The target is a tetratricopeptide repeat protein from the Bacteroidota/Chlorobiota group: MKFLVPVVFLSVLISGCDKFEDPKPVNQMQVTDNFHSNPDEEDRSPQLKDAADKSYEAYKDDKSESNKQAAIKSNLEAGIYFMYDAPLPPREKYRPALNFFRRVLLLDPQNHDATINKDKIEEIYKMMGKEIPESEL

The starting binder is a 119-residue nanobody: QVQLVESGGGLVQAGGSLRLSCGASGTNGTLYRMGWYRQASGKQRELVASINIIKTPEYADSVKGRFTISRDNAKNTVYLQMNSLKPEDTAVYYCKARVATGILQFDYWGQGTQVTVSS

A model of the two together, with the target as the first chain:
Amino acid sequence: MKFLVPVVFLSVLISGCDKFEDPKPVNQMQVTDNFHSNPDEEDRSPQLKDAADKSYEAYKDDKSESNKQAAIKSNLEAGIYFMYDAPLPPREKYRPALNFFRRVLLLDPQNHDATINKDKIEEIYKMMGKEIPESEL
Amino acid sequence: QVQLVESGGGLVQAGGSLRLSCGASGTNGTLYRMGWYRQASGKQRELVASINIIKTPEYADSVKGRFTISRDNAKNTVYLQMNSLKPEDTAVYYCKARVATGILQFDYWGQGTQVTVSS
């Protein structure tokens, strides 16, 4: 009787919450479906990081509008993937995602998606009791 | 609590079109991925299409070129435009949403809407 609820927050460690999968929601421990058209798709974080880094460097080398838009697009895509879809622990996804959103906002200060998600990552750091990483830009 | 309500199913002849809608209400987080699954009689439920919060779509191979997924983030609504329908597309179509609250993620399902494609 003492352990009725520990699971939801302690289940960041471990918990088998649930037996009836469809259509009822389950806790995060049972969200293992990747929700993608290829359920066996490998982690795309290395590929997306590489594209984001290369497009950003290309823009720094040649500040054309085309390179700017490519860097915005690639870094926004990488930021969203790392934050929400990457099969990585929080320590390995939010710091890179924050960096990608900061790049987007440097190039496009009015970008709504980057603003919202950057703010959510900063809130996550605060809730974990951690300092928000300084910008490297 | 999040609730998903599908609409737009029905009976249509092969070659016809339907548009499904799914509205989400009661969200307490970020609706970062929405999509559609389908289940034909006697088969397992399968992903048809999904779309992330920046509107990047994904499709099952069987529907590419015929189906289009889109979303309206202001209305928390996902759409599936189904063109060139085939009898093989006959199924119950279920909306799914994945919501992030902090570091936690939760899946929600609609009750399903029947799509029947007659030859």

The site combines a target loop, including D33, F35 and H36, with a helical surface carrying L76, E77, I80, Y84, D85 and D113. At the start, the binder's I53 and I54 in CDR2 sit against the helices, while its T30, Y32 and A100 gather around target Y84. Several binder side chains surround target F35, and binder R33 and K96 form salt bridges with target D85 and D33, respectively.

Numbering is sequential along each chain and follows no antibody scheme. All structures and effects on binding come from a model, with nothing measured in an assay. Each mutant is compared with the parent sequence, the best design up to that point.

## T101V

Predicted binding is stronger with T101V, which joins the parent sequence. Neither threonine nor valine at this CDR3 position makes a steady target contact, so local contacts do not explain the gain. The binder shifts: its Y32 loses a hydrogen bond to the backbone of target Y84, and its R33 and Y37 come off target F35.

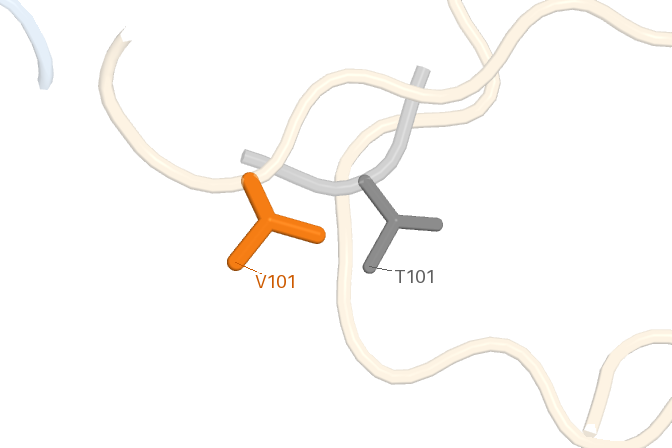
T101V has no target residue near enough to draw; close-ups show the old side chain in gray, the new in orange and target residues in blue. The close-ups each come from a single predicted structure, whose polar contacts are dashed; a bond that most other predictions lack is treated as absent in the text.

## R98E

R98E makes the nanobody far less likely to bind, by the model. The CDR3 arginine rests against target F35, whereas the mutant cannot be placed reliably. A new negative charge may be unwelcome near target D33 and D85.

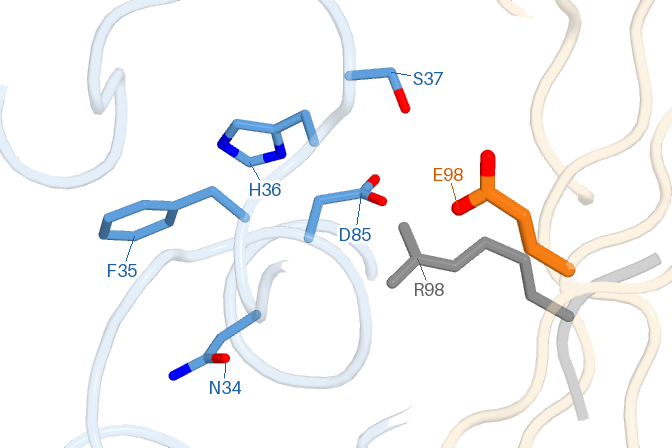
R98E with target N34, F35, H36, S37 and D85.

## E58V+F106T

E58V+F106T is expected to reduce affinity sharply. In CDR2, E58 has no steady partner in the parent sequence, and valine only grazes target D40. In CDR3, position 106 trades a faint contact with target Q28 for one with M29. The altered pose brings binder D107 near target D33, a possible source of repulsion, but neither mutation can be blamed separately.

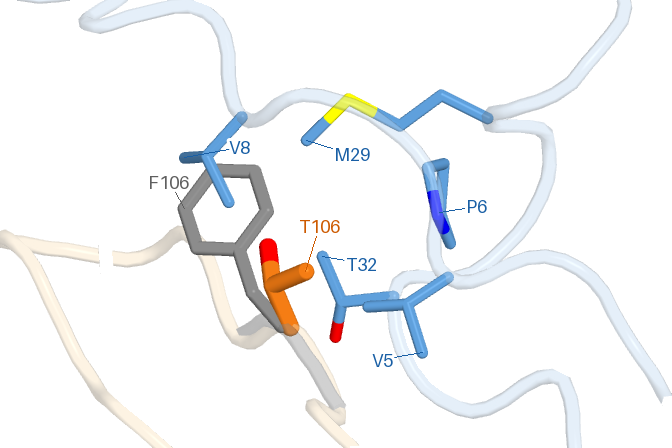
F106T with target V5, P6, V8, M29 and T32, the old binder overlaid on the new pose.

## R33H

With R33H in CDR1, predicted binding is much weaker. The salt bridge to target D85 becomes a hydrogen bond, while the histidine and binder S50 and K96 all gain contact with target F35. That packing apparently cannot make up for replacing a long, charged side chain with a shorter, mostly neutral one.

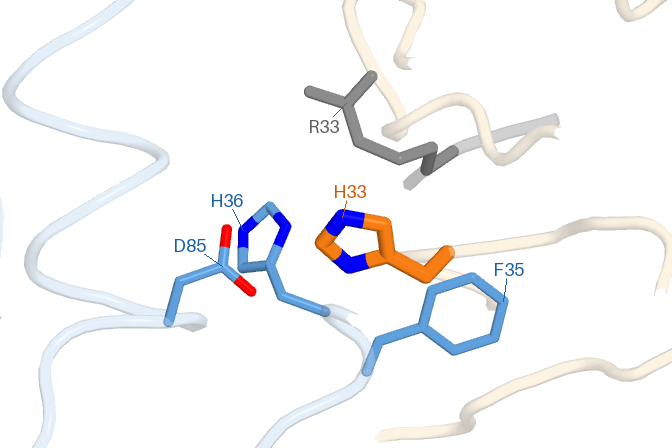
R33H with target F35, H36 and D85.

## I54W+D107P

The I54W+D107P mutant is expected to be a far weaker binder. In the parent sequence, I54 nestles among target L76, E77, I80 and D113, and D107 in CDR3 lies against target F35. The mutant has no dependable pose. Tryptophan could crowd the helical patch, or proline could distort CDR3.

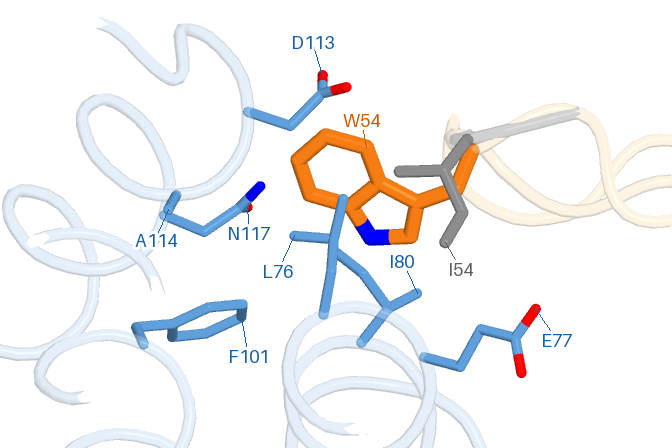
I54W overlaid on the earlier pose, with target residues including L76, E77, I80 and D113.

## Y32R+D107R

By the model, Y32R+D107R is much less likely to bind. It replaces a CDR1 ring that lies on target Y84 and the aspartate beside target F35, and no clear binding arrangement emerges. Lost aromatic packing or the addition of two long, positive side chains might be responsible.

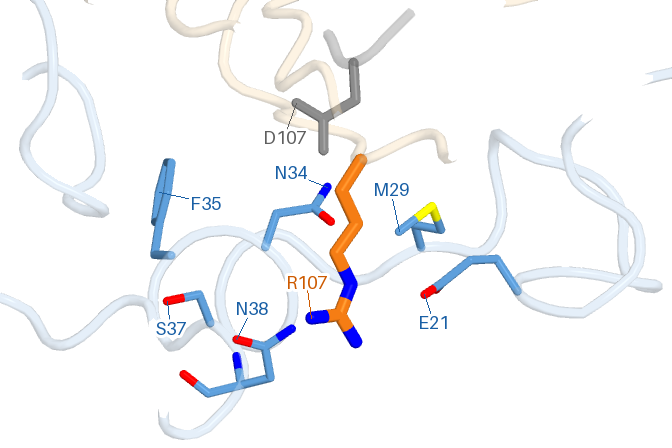
D107R with target E21, M29, N34, F35, S37 and N38.

## A100G+D107L

Predicted binding is far weaker for the CDR3 pair A100G+D107L. The original residues touch target Y84 and F35, respectively, while the mutant's position is uncertain. Glycine removes a packing methyl group and loosens the backbone, and leucine adds hydrophobic bulk. Either could matter.

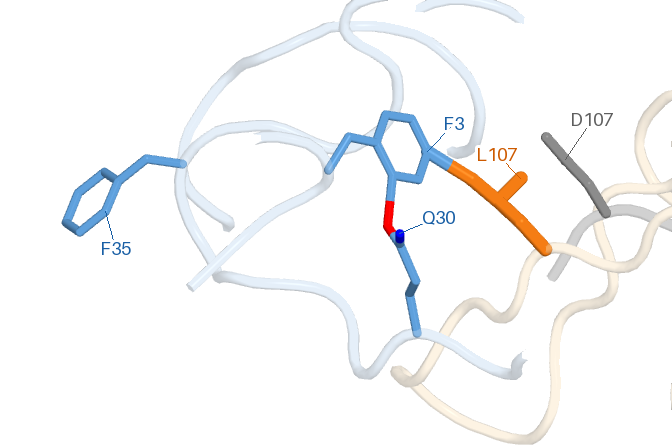
D107L with target F3, Q30 and F35.

## Y108D

Y108D is expected to reduce affinity. Neither residue at this end of CDR3 holds a steady target contact. The pose moves so that binder R33 and Y37 regain target F35 and Y37 hydrogen-bonds to target D33, gains that leave the decline unexplained.

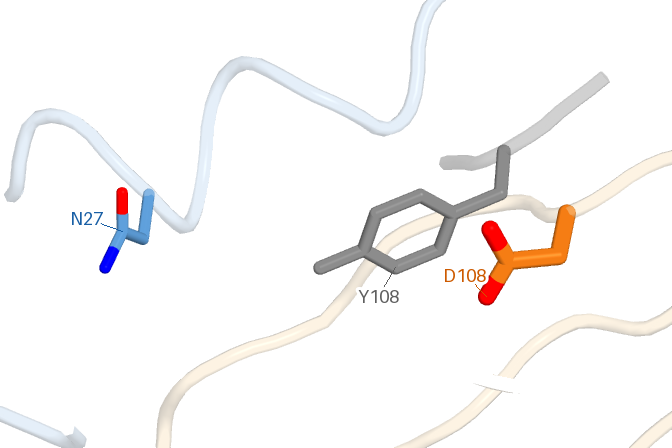
Y108D with target N27.

## I54N

I54N leaves the nanobody far less likely to bind, by the model. Isoleucine's fit against target L76, E77, I80 and D113 gives way to an unresolved pose. Asparagine is similar in size but polar, suggesting that this patch needs a hydrophobic partner for its L76 and I80.

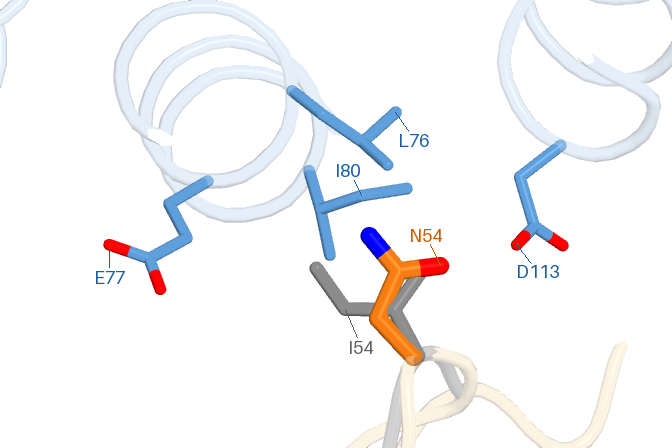
I54N overlaid on the earlier pose, with target L76, E77, I80 and D113.

## N52E+I53T

A much weaker binder is expected from N52E+I53T. In the parent's CDR2, N52 brushes target I80 and I53 packs against it, but the mutant has no convincing placement. Added charge and polarity plausibly suit this nonpolar spot poorly, though the two effects are not separated.

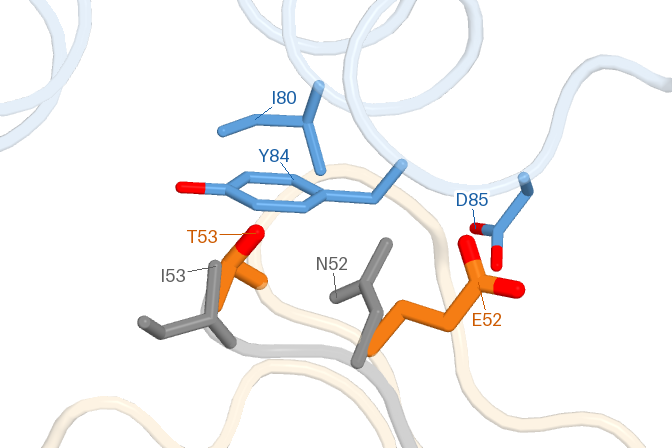
N52E+I53T overlaid on the earlier pose, with target I80, Y84 and D85.

## Y32V+I54M

Y32V+I54M greatly weakens predicted binding. Valine still meets target Y84, and methionine keeps target L76, E77 and I80 but loses D113. As the pose shifts, binder R33 and Y37 recover contacts with the target loop. With so much retained, the cost may lie in shape: valine offers less surface than a ring, and methionine is more flexible than isoleucine.

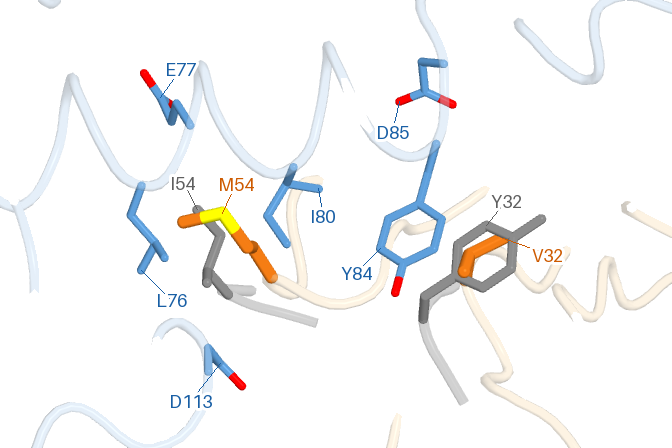
Y32V+I54M with target L76, E77, I80, Y84, D85 and D113.

## I54Y

A large drop in affinity is expected from I54Y. With tyrosine replacing the isoleucine on target L76, E77, I80 and D113, the model cannot settle on a complex. Taken with I54N, this suggests that the position needs compactness as well as hydrophobicity.

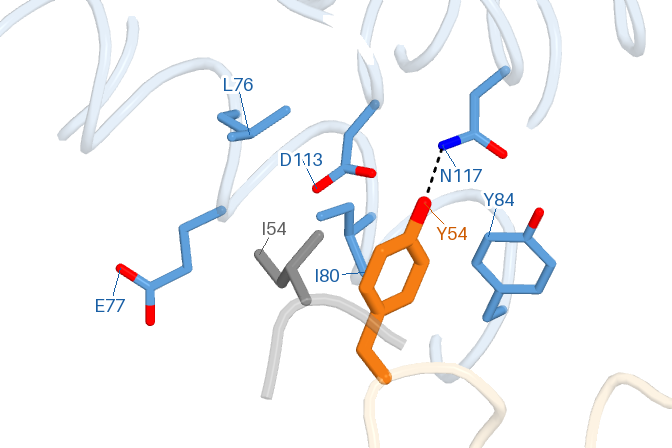
I54Y with target L76, E77, I80, Y84, D113 and N117.

## G102I

Predicted binding is essentially unchanged by G102I, and the mutation is not kept. The CDR3 glycine skims target Y94, I124 and M127, while isoleucine, in a shifted pose, rests on M127. There seems to be room for a side chain here, with no evident benefit.

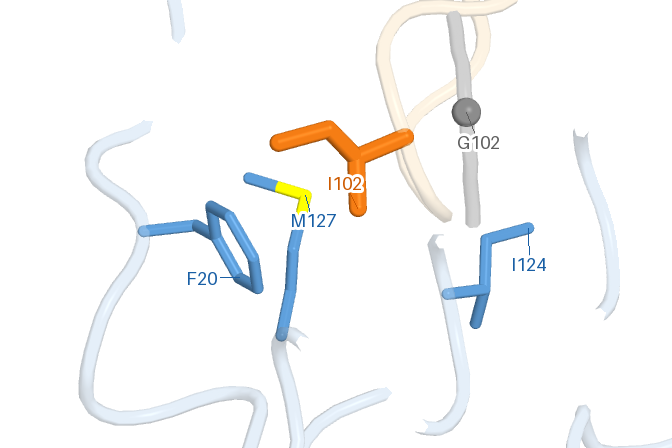
G102I with target F20, I124 and M127.

## Y32F+I54A

The model makes Y32F+I54A far less likely to bind. It yields no trustworthy pose to compare with the parent's contacts at target Y84 and the L76 patch. Phenylalanine keeps the ring, whereas alanine removes most of isoleucine's packing surface. I54A is therefore the likelier cause, although it is not tested alone.

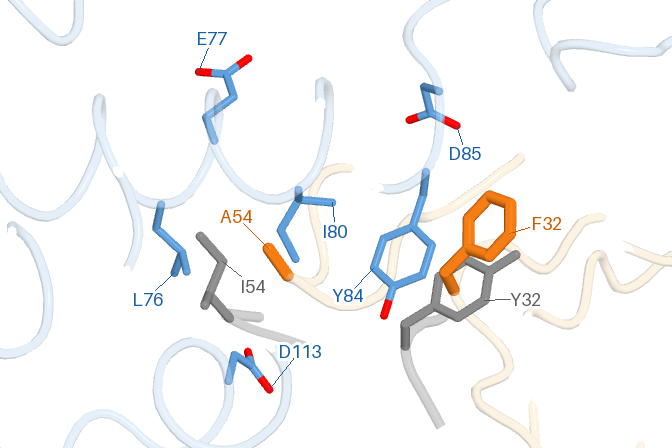
Y32F+I54A with target L76, E77, I80, Y84, D85 and D113.

## E58R+A100S

E58R+A100S is expected to be a weaker binder. Position 58 goes from no steady contact to a glancing one with target E42, and serine stays on target Y84 as alanine does. In the shifted pose, binder D107 picks up target Q30 and T32, and binder Y108 meets target M29. These contacts offer no clear reason for the loss.

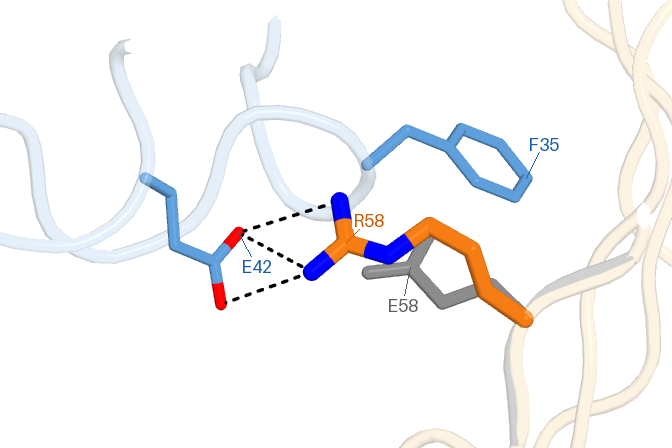
E58R with target F35 and E42, the old binder overlaid on the new pose.

## Y108I

For Y108I, predicted binding is much weaker. The tyrosine has no lasting target contact, yet the mutant cannot be positioned with confidence. Since aspartate also fares poorly here, the ring may support the nanobody's own CDR3 conformation.

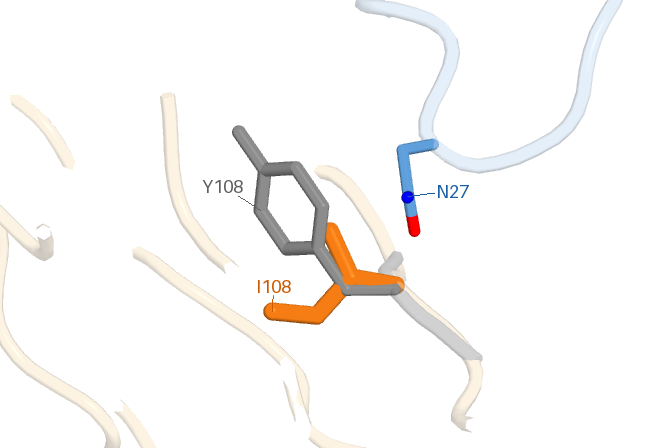
Y108I overlaid on the earlier pose, with target N27.

## R33N

R33N is expected to reduce affinity greatly. Short, neutral asparagine cannot reproduce arginine's salt bridge to target D85, and no reliable complex is found. Together with R33H, this points to a need for charge and reach at binder position 33.

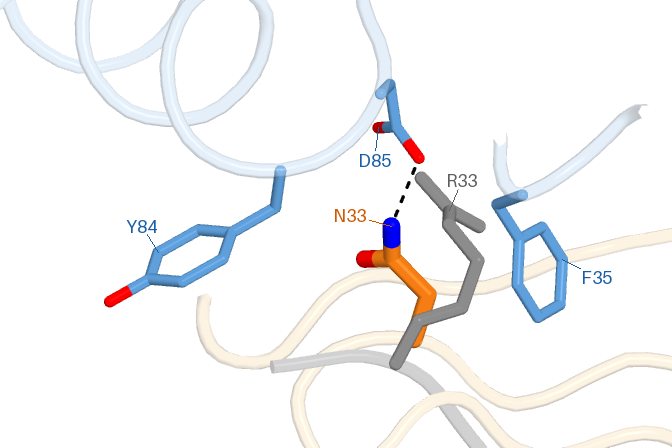
R33N with target F35, Y84 and D85.

## R98G+D107A

R98G+D107A is expected to enhance affinity, and both mutations are kept. Both original CDR3 residues lie against target F35. Glycine now hardly reaches it, while alanine packs against target D33 and forms a backbone-to-backbone hydrogen bond with it. In the new pose, binder Y32 and R33 close on target F35, and Y32 hydrogen-bonds to its backbone.

Smaller side chains may let the target loop settle differently, and removing the binder's aspartate may ease the approach to target D33. Neither mutation can be credited alone, but arginine at 98 is evidently dispensable in this setting.

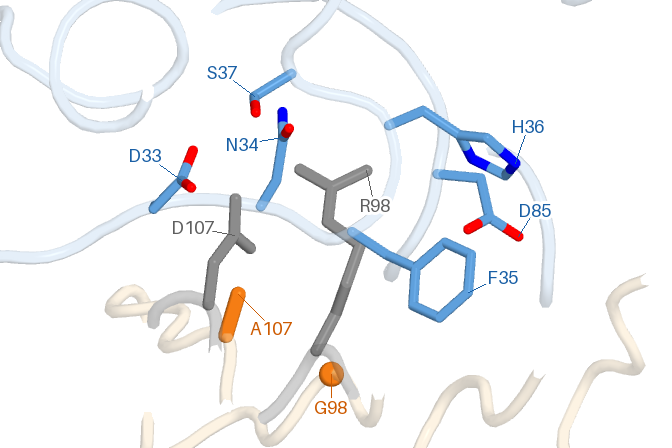
R98G+D107A with target D33, N34, F35, H36, S37 and D85.

## The resulting design

The best design is R98G+T101V+D107A, with a confidently modelled interface and far stronger predicted binding than the start: QVQLVESGGGLVQAGGSLRLSCGASGTNGTLYRMGWYRQASGKQRELVASINIIKTPEYADSVKGRFTISRDNAKNTVYLQMNSLKPEDTAVYYCKAGVAVGILQFAYWGQGTQVTVSS

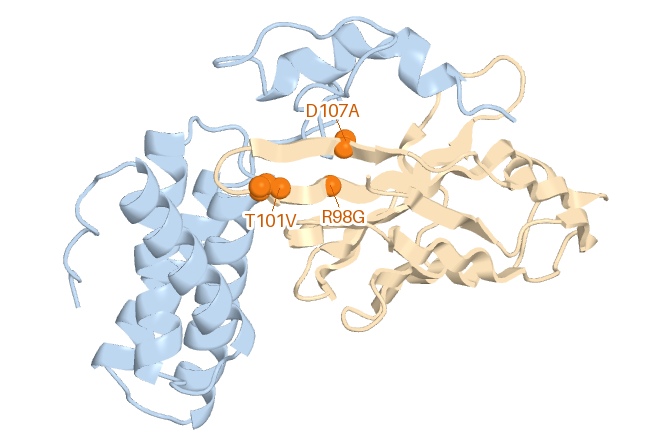
The final complex, with the target in pale blue, the binder in pale orange and side chains that differ from the start as orange spheres.

## What this target wants

On the helices, the predictions favor a compact, branched hydrophobic residue at binder position 54, against target L76, E77, I80 and D113, and arginine at 33, paired with target D85. Single mutations support both preferences. Evidence for keeping binder I53 on target I80, and binder Y32 and A100 on target Y84, is less direct because they change only in double mutants.

At the target loop, the favored design surrounds F35 with binder Y32, R33, Y37, S50 and K96, and pairs the backbones of binder Q105 and A107 with target D33. The small, uncharged combination of G98 and A107 suits this arrangement. Binder V101 and Y108 are also favored, despite lacking steady target contacts.

The predictions argue against polar or bulky aromatic residues at binder position 54, shorter neutral ones at 33, glutamate at 98 and added polarity across 52 and 53. Extra contacts alone are a poor guide, since several mutants gain them while predicted binding weakens.